Interviewer: The target is cobalt-factor II C20-methyltransferase: MIVVGLGPGDPSLVTVKAVEALRRADVVYVPASSRSERSLAERIVRRYTDAEVVVVEFPMGRTTEEELRRIAQGIEAGGNAVYAQLGDPALYSTFAKLMPFVKTPAEFVPGVTSITACAQYAGRVLAVGDQALAVVPASRRDLLEAAAELFDIVVVVKANRNVDVVNSLLRRFGGVAVRRCYMKDGEVSGEVTWDDYFTVAYIWRGR

The starting nanobody, numbered sequentially, is: DVQLQASGGGSVQAGGSLRLSCVASQNNIFSRVAGWYRQVPGSQRERVALIQNALTYYAGSVEGRFTISRDNAKNSIYLQMNNLKPEDSAVYYCRARDGQAYWGQGTQVTVSS

Designer: All structures and binding outcomes here come from computation, not measurement.

Interviewer: I need a binder at least as good as the starting baseline. Does V33W clear that bar?

Designer: No, it is predicted to fall far short. Val33 in CDR1 rests against target Asp26 and Glu52. Tryptophan yields no reliable binding arrangement, perhaps because its ring is too bulky there.

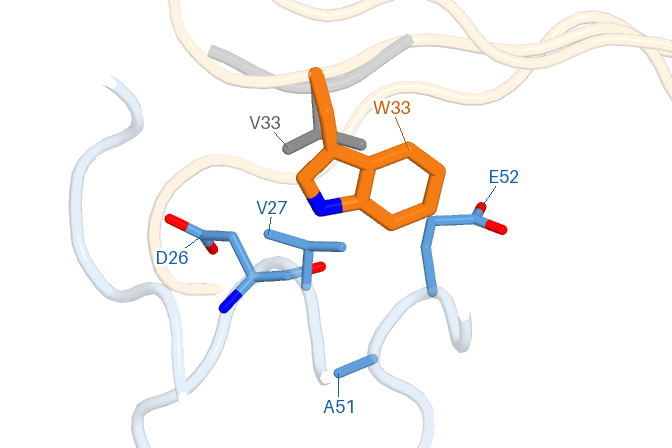
V33W overlaid on the baseline pose, with the old side chain gray, the new orange, and target Asp26, Val27, Ala51 and Glu52 blue. In every panel, a dashed line is a polar contact in that particular model; the text counts only contacts that most of the models share.

Interviewer: Does R32S with L50Q compromise recognition of the target?

Designer: Yes, predicted recognition is severely compromised. Arg32 in CDR1 forms a salt bridge with target Asp26, and Leu50 in CDR2 lies against target Glu52. The variant has no dependable placement, and either mutation could be responsible.

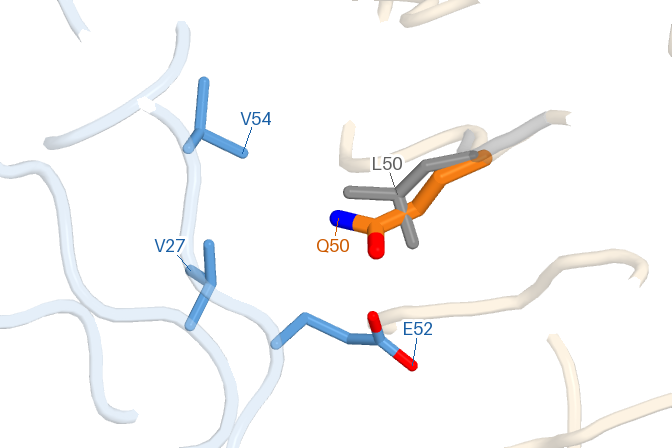
L50Q overlaid on the baseline pose, beside target Val27, Glu52 and Val54.

Interviewer: Can you tell me whether L50I damages the interface?

Designer: Yes, predicted binding suffers greatly, with no clear docking position. Isoleucine is also hydrophobic but branches nearer the backbone, so leucine's shape may matter against target Glu52.

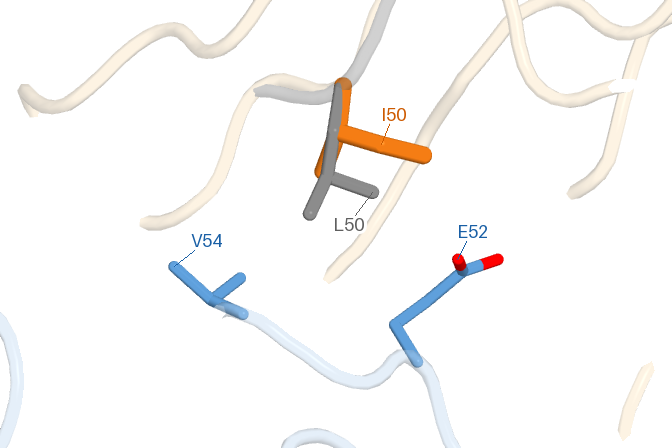
L50I overlaid on the baseline pose, near target Glu52 and Val54.

Interviewer: Could G99S weaken the interaction?

Designer: Yes, it is expected to weaken it. Serine keeps this CDR3 glycine's backbone hydrogen bond to target Asp26, and binder Tyr57 gains a hydrogen bond to target Tyr29. The contacts don't explain the decline.

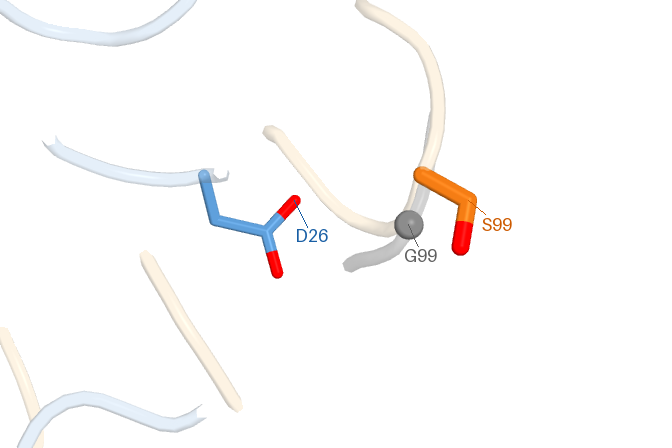
G99S beside target Asp26.

Interviewer: Which way does affinity move with Q52E and L55N?

Designer: Upward, in the prediction, and both join the baseline. In CDR2, the new Glu52 keeps glutamine's hydrogen bond to target Tyr29 and leans on target Gly74 instead of bonding to its backbone. Asn55 gives up leucine's contact with Gly74 but stays against target Arg70, adding a hydrogen bond to its backbone. Elsewhere, binder Arg32 loses its salt bridge. Neither mutation can be credited alone.

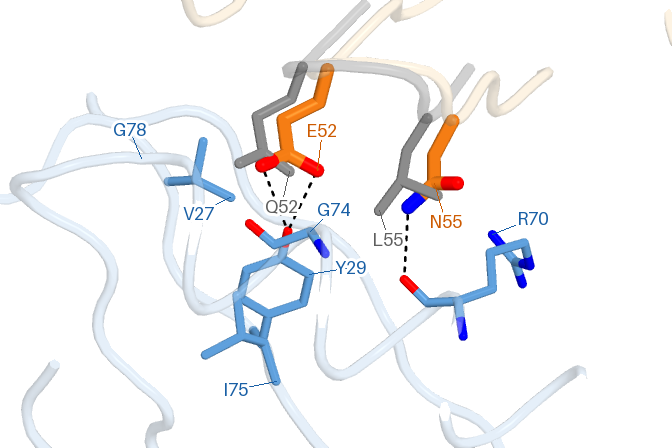
Q52E and L55N among target Val27, Tyr29, Arg70 and Gly74.

Interviewer: Can D98R be regarded as beneficial for engaging the target?

Designer: Yes, it is predicted to be beneficial and is carried forward. Asp98 in CDR3 puts a negative charge near target Asp26. Arginine only grazes that residue, so relief of repulsion is a plausible cause. Binder Arg32 also recovers its salt bridge to Asp26.

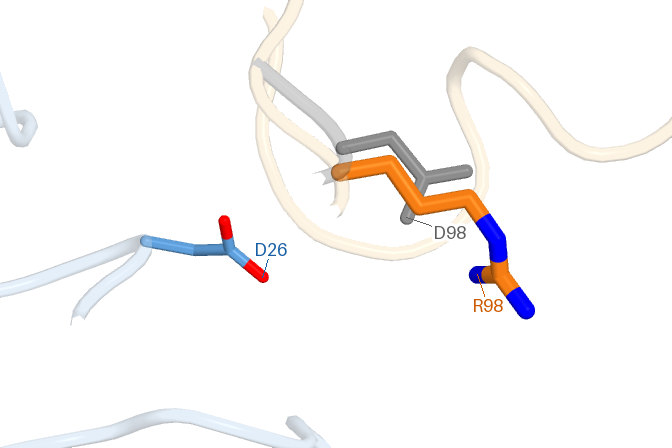
D98R beside target Asp26.

Interviewer: Does V33A at least match this baseline?

Designer: No, its predicted binding falls far short, with no settled pose. Binder Val33 now touches target Asp26, Val27 and Glu52. Since larger and smaller replacements both fare badly, the space seems sized for valine.

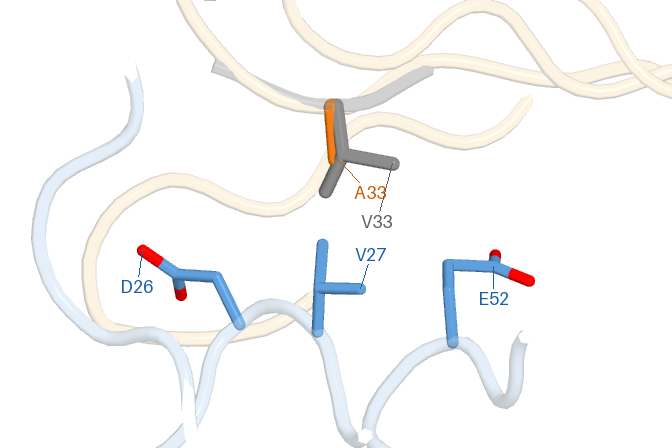
V33A overlaid on the baseline pose, near target Asp26, Val27 and Glu52.

Interviewer: Do E52I and R97Y compromise recognition?

Designer: Yes, modelled recognition declines. Isoleucine touches target Val27 but cannot keep glutamate's hydrogen bond to target Tyr29. In CDR3, tyrosine retains Arg97's bond to the backbone of target Ala25 but loses the salt bridges to target Asp26 and Asp50. Binder Arg95 and Gly99 also lose polar contacts, so the blame cannot be separated.

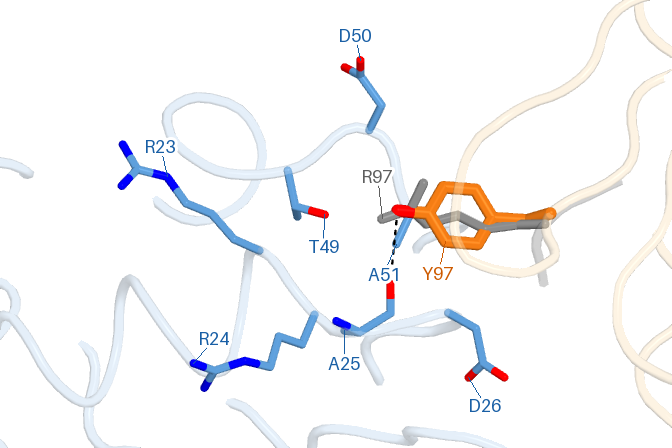
R97Y among target Arg23, Ala25, Asp26, Asp50 and Ala51.

Interviewer: Would G99K damage the interface?

Designer: Yes, binding is expected to suffer. The backbone hydrogen bond to target Asp26 survives, but binder Val33 loses contact with target Val27, and binder Arg97 with target Ala51. A side chain here may disturb the loop's shape, even with a charge that complements Asp26.

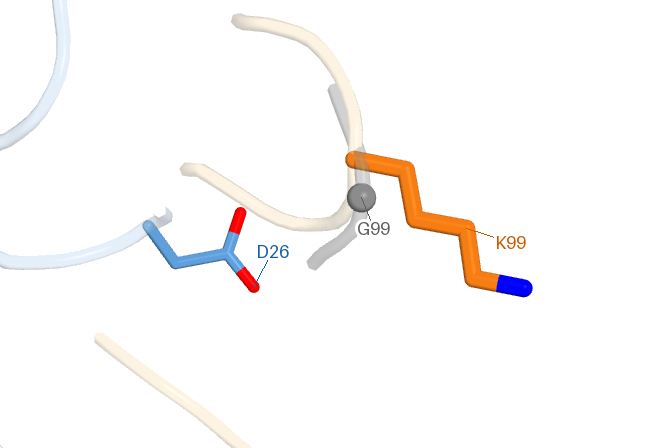
G99K beside target Asp26.

Interviewer: Could R95N weaken the interaction?

Designer: Yes, the predicted weakening is large, and no convincing complex emerges. Arg95 in CDR3 forms salt bridges with target Asp50 and Glu52 and hydrogen-bonds to the Asp50 backbone. Asparagine lacks the charge and probably the reach.

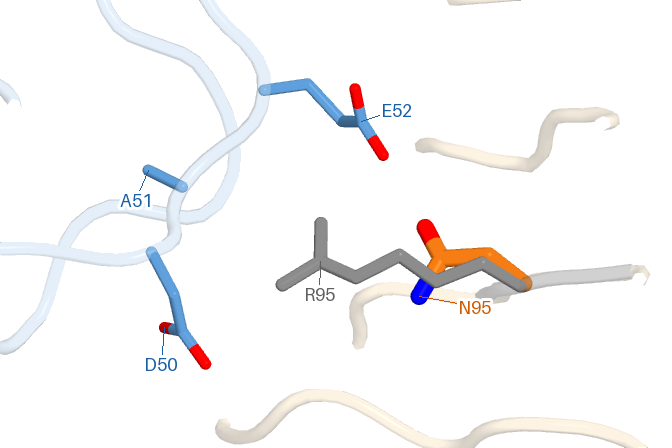
R95N overlaid on the baseline pose, near target Asp50, Ala51 and Glu52.

Interviewer: Which direction does affinity take with R97A?

Designer: Steeply downward, as modelled. Binder Arg97 pairs with target Asp26 and Asp50, rests on Ala51, and hydrogen-bonds to the target backbone at Arg23 and Ala25. Alanine merely brushes Asp26, and binder Arg95 loses its bridge to Asp50. The long, positive side chain appears to anchor CDR3.

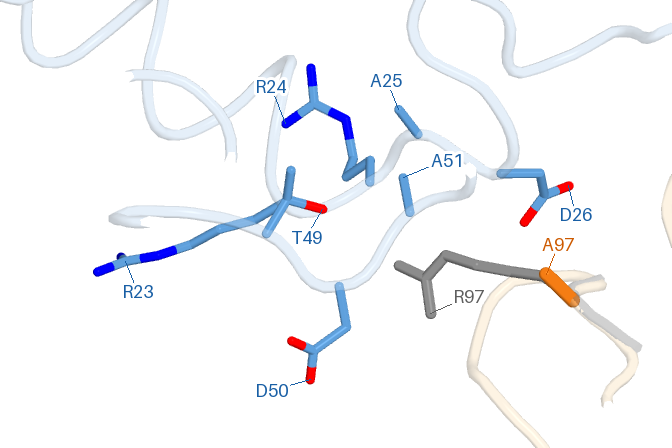
R97A among target Arg23, Ala25, Asp26, Asp50 and Ala51.

Interviewer: Is Y57T beneficial for engagement?

Designer: No, it is predicted to be highly detrimental, leaving the binder's placement uncertain. Tyr57 in CDR2 covers Val54 on a target strand, and threonine is probably too short to replace that ring.

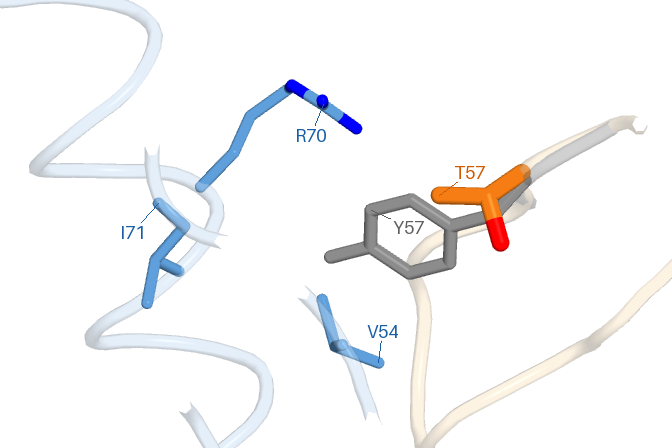
Y57T overlaid on the baseline pose, near target Val54, Arg70 and Ile71.

Interviewer: Does N55G clear the bar set by the baseline?

Designer: Yes, it is predicted to surpass it, and becomes the baseline. Glycine gives up asparagine's contacts with target Arg70 and makes no lasting ones itself. However, binder Asn53 gains a hydrogen bond to the backbone of target Ala77, and binder Ala54 settles against target Gly74. Binder Glu52 shifts its packing from target Val27 and Gly74 to Tyr29. Glycine may let CDR2 fit the target helix better.

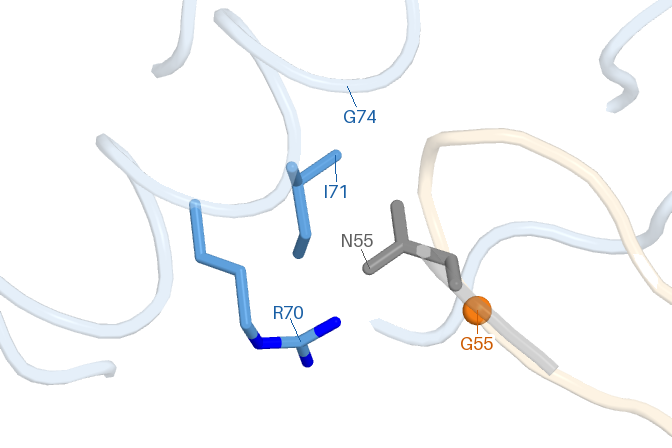
N55G beside target Arg70, Ile71 and Gly74.

Interviewer: Does G99P compromise recognition?

Designer: Yes, severely in the prediction, with no trustworthy pose. Proline restricts the backbone and lacks an amide hydrogen, which could break the bond to target Asp26. Together with serine and lysine, it suggests this position needs glycine's small size or flexibility.

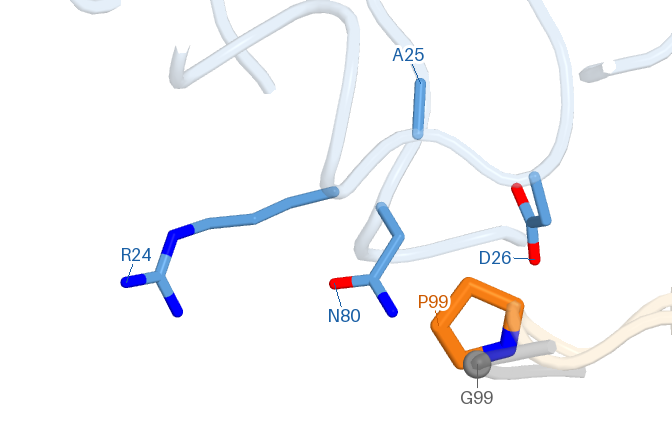
G99P near target Arg24, Ala25, Asp26 and Asn80.

Interviewer: Can you say whether L50Q with R95S damages the interface?

Designer: Yes, computed binding suffers greatly, and the binder finds no definite position. The mutations remove leucine's packing against target Glu52 and arginine's bridges to target Asp50 and Glu52. Both positions are sensitive in earlier steps, but this step isolates neither.

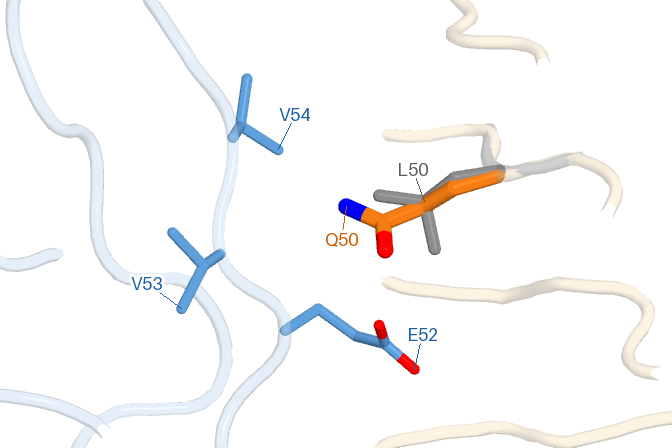
L50Q overlaid on the baseline pose, near target Glu52, Val53 and Val54.

Interviewer: Could E52Q with R98D weaken the interaction?

Designer: Yes, it is expected to weaken it sharply, leaving no reliable arrangement. Both mutations restore starting residues. One alters the partner of target Tyr29, and the other presumably revives repulsion with target Asp26. Their separate shares are unknown.

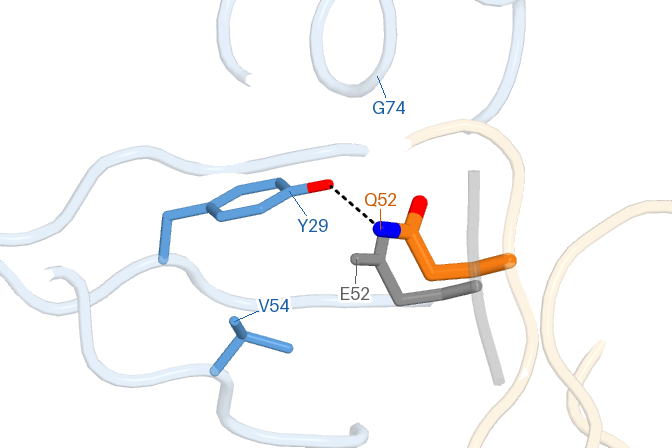
E52Q near target Tyr29, Val54 and Gly74.

Interviewer: Which design comes out best overall?

Designer: The one carrying Q52E, L55G and D98R relative to the start. Its predicted binding is far better than the starting nanobody's, with moderate confidence in the modelled interface.

Its sequence is: DVQLQASGGGSVQAGGSLRLSCVASQNNIFSRVAGWYRQVPGSQRERVALIENAGTYYAGSVEGRFTISRDNAKNSIYLQMNNLKPEDSAVYYCRARRGQAYWGQGTQVTVSS

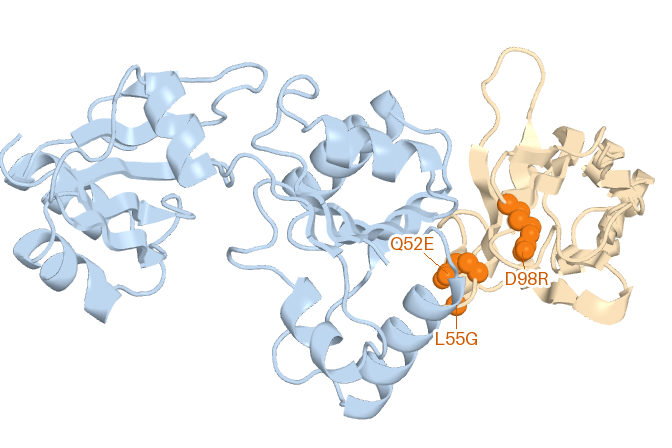
The final complex, with the target pale blue, the binder pale orange and side chains that differ from the start as orange spheres.

Interviewer: What does this target want from a binder?

Designer: The predictions favor positive charge facing target Asp26, Asp50 and Glu52. Binder Arg95 and Arg97 are central, supported by salt bridges from Arg32 and framework Arg47 and a hydrogen bond from framework Tyr37. For packing, they favor valine at binder position 33, leucine at 50 and tyrosine's ring at 57.

They also favor glycine at binder positions 55 and 99, probably for loop shape, and arginine over aspartate at 98. Glutamate at 52 appears to suit target Tyr29, though it is never changed alone. They argue against removing the anchoring arginines, reshaping the packing residues, adding a side chain at 99, or placing negative charge beside target Asp26.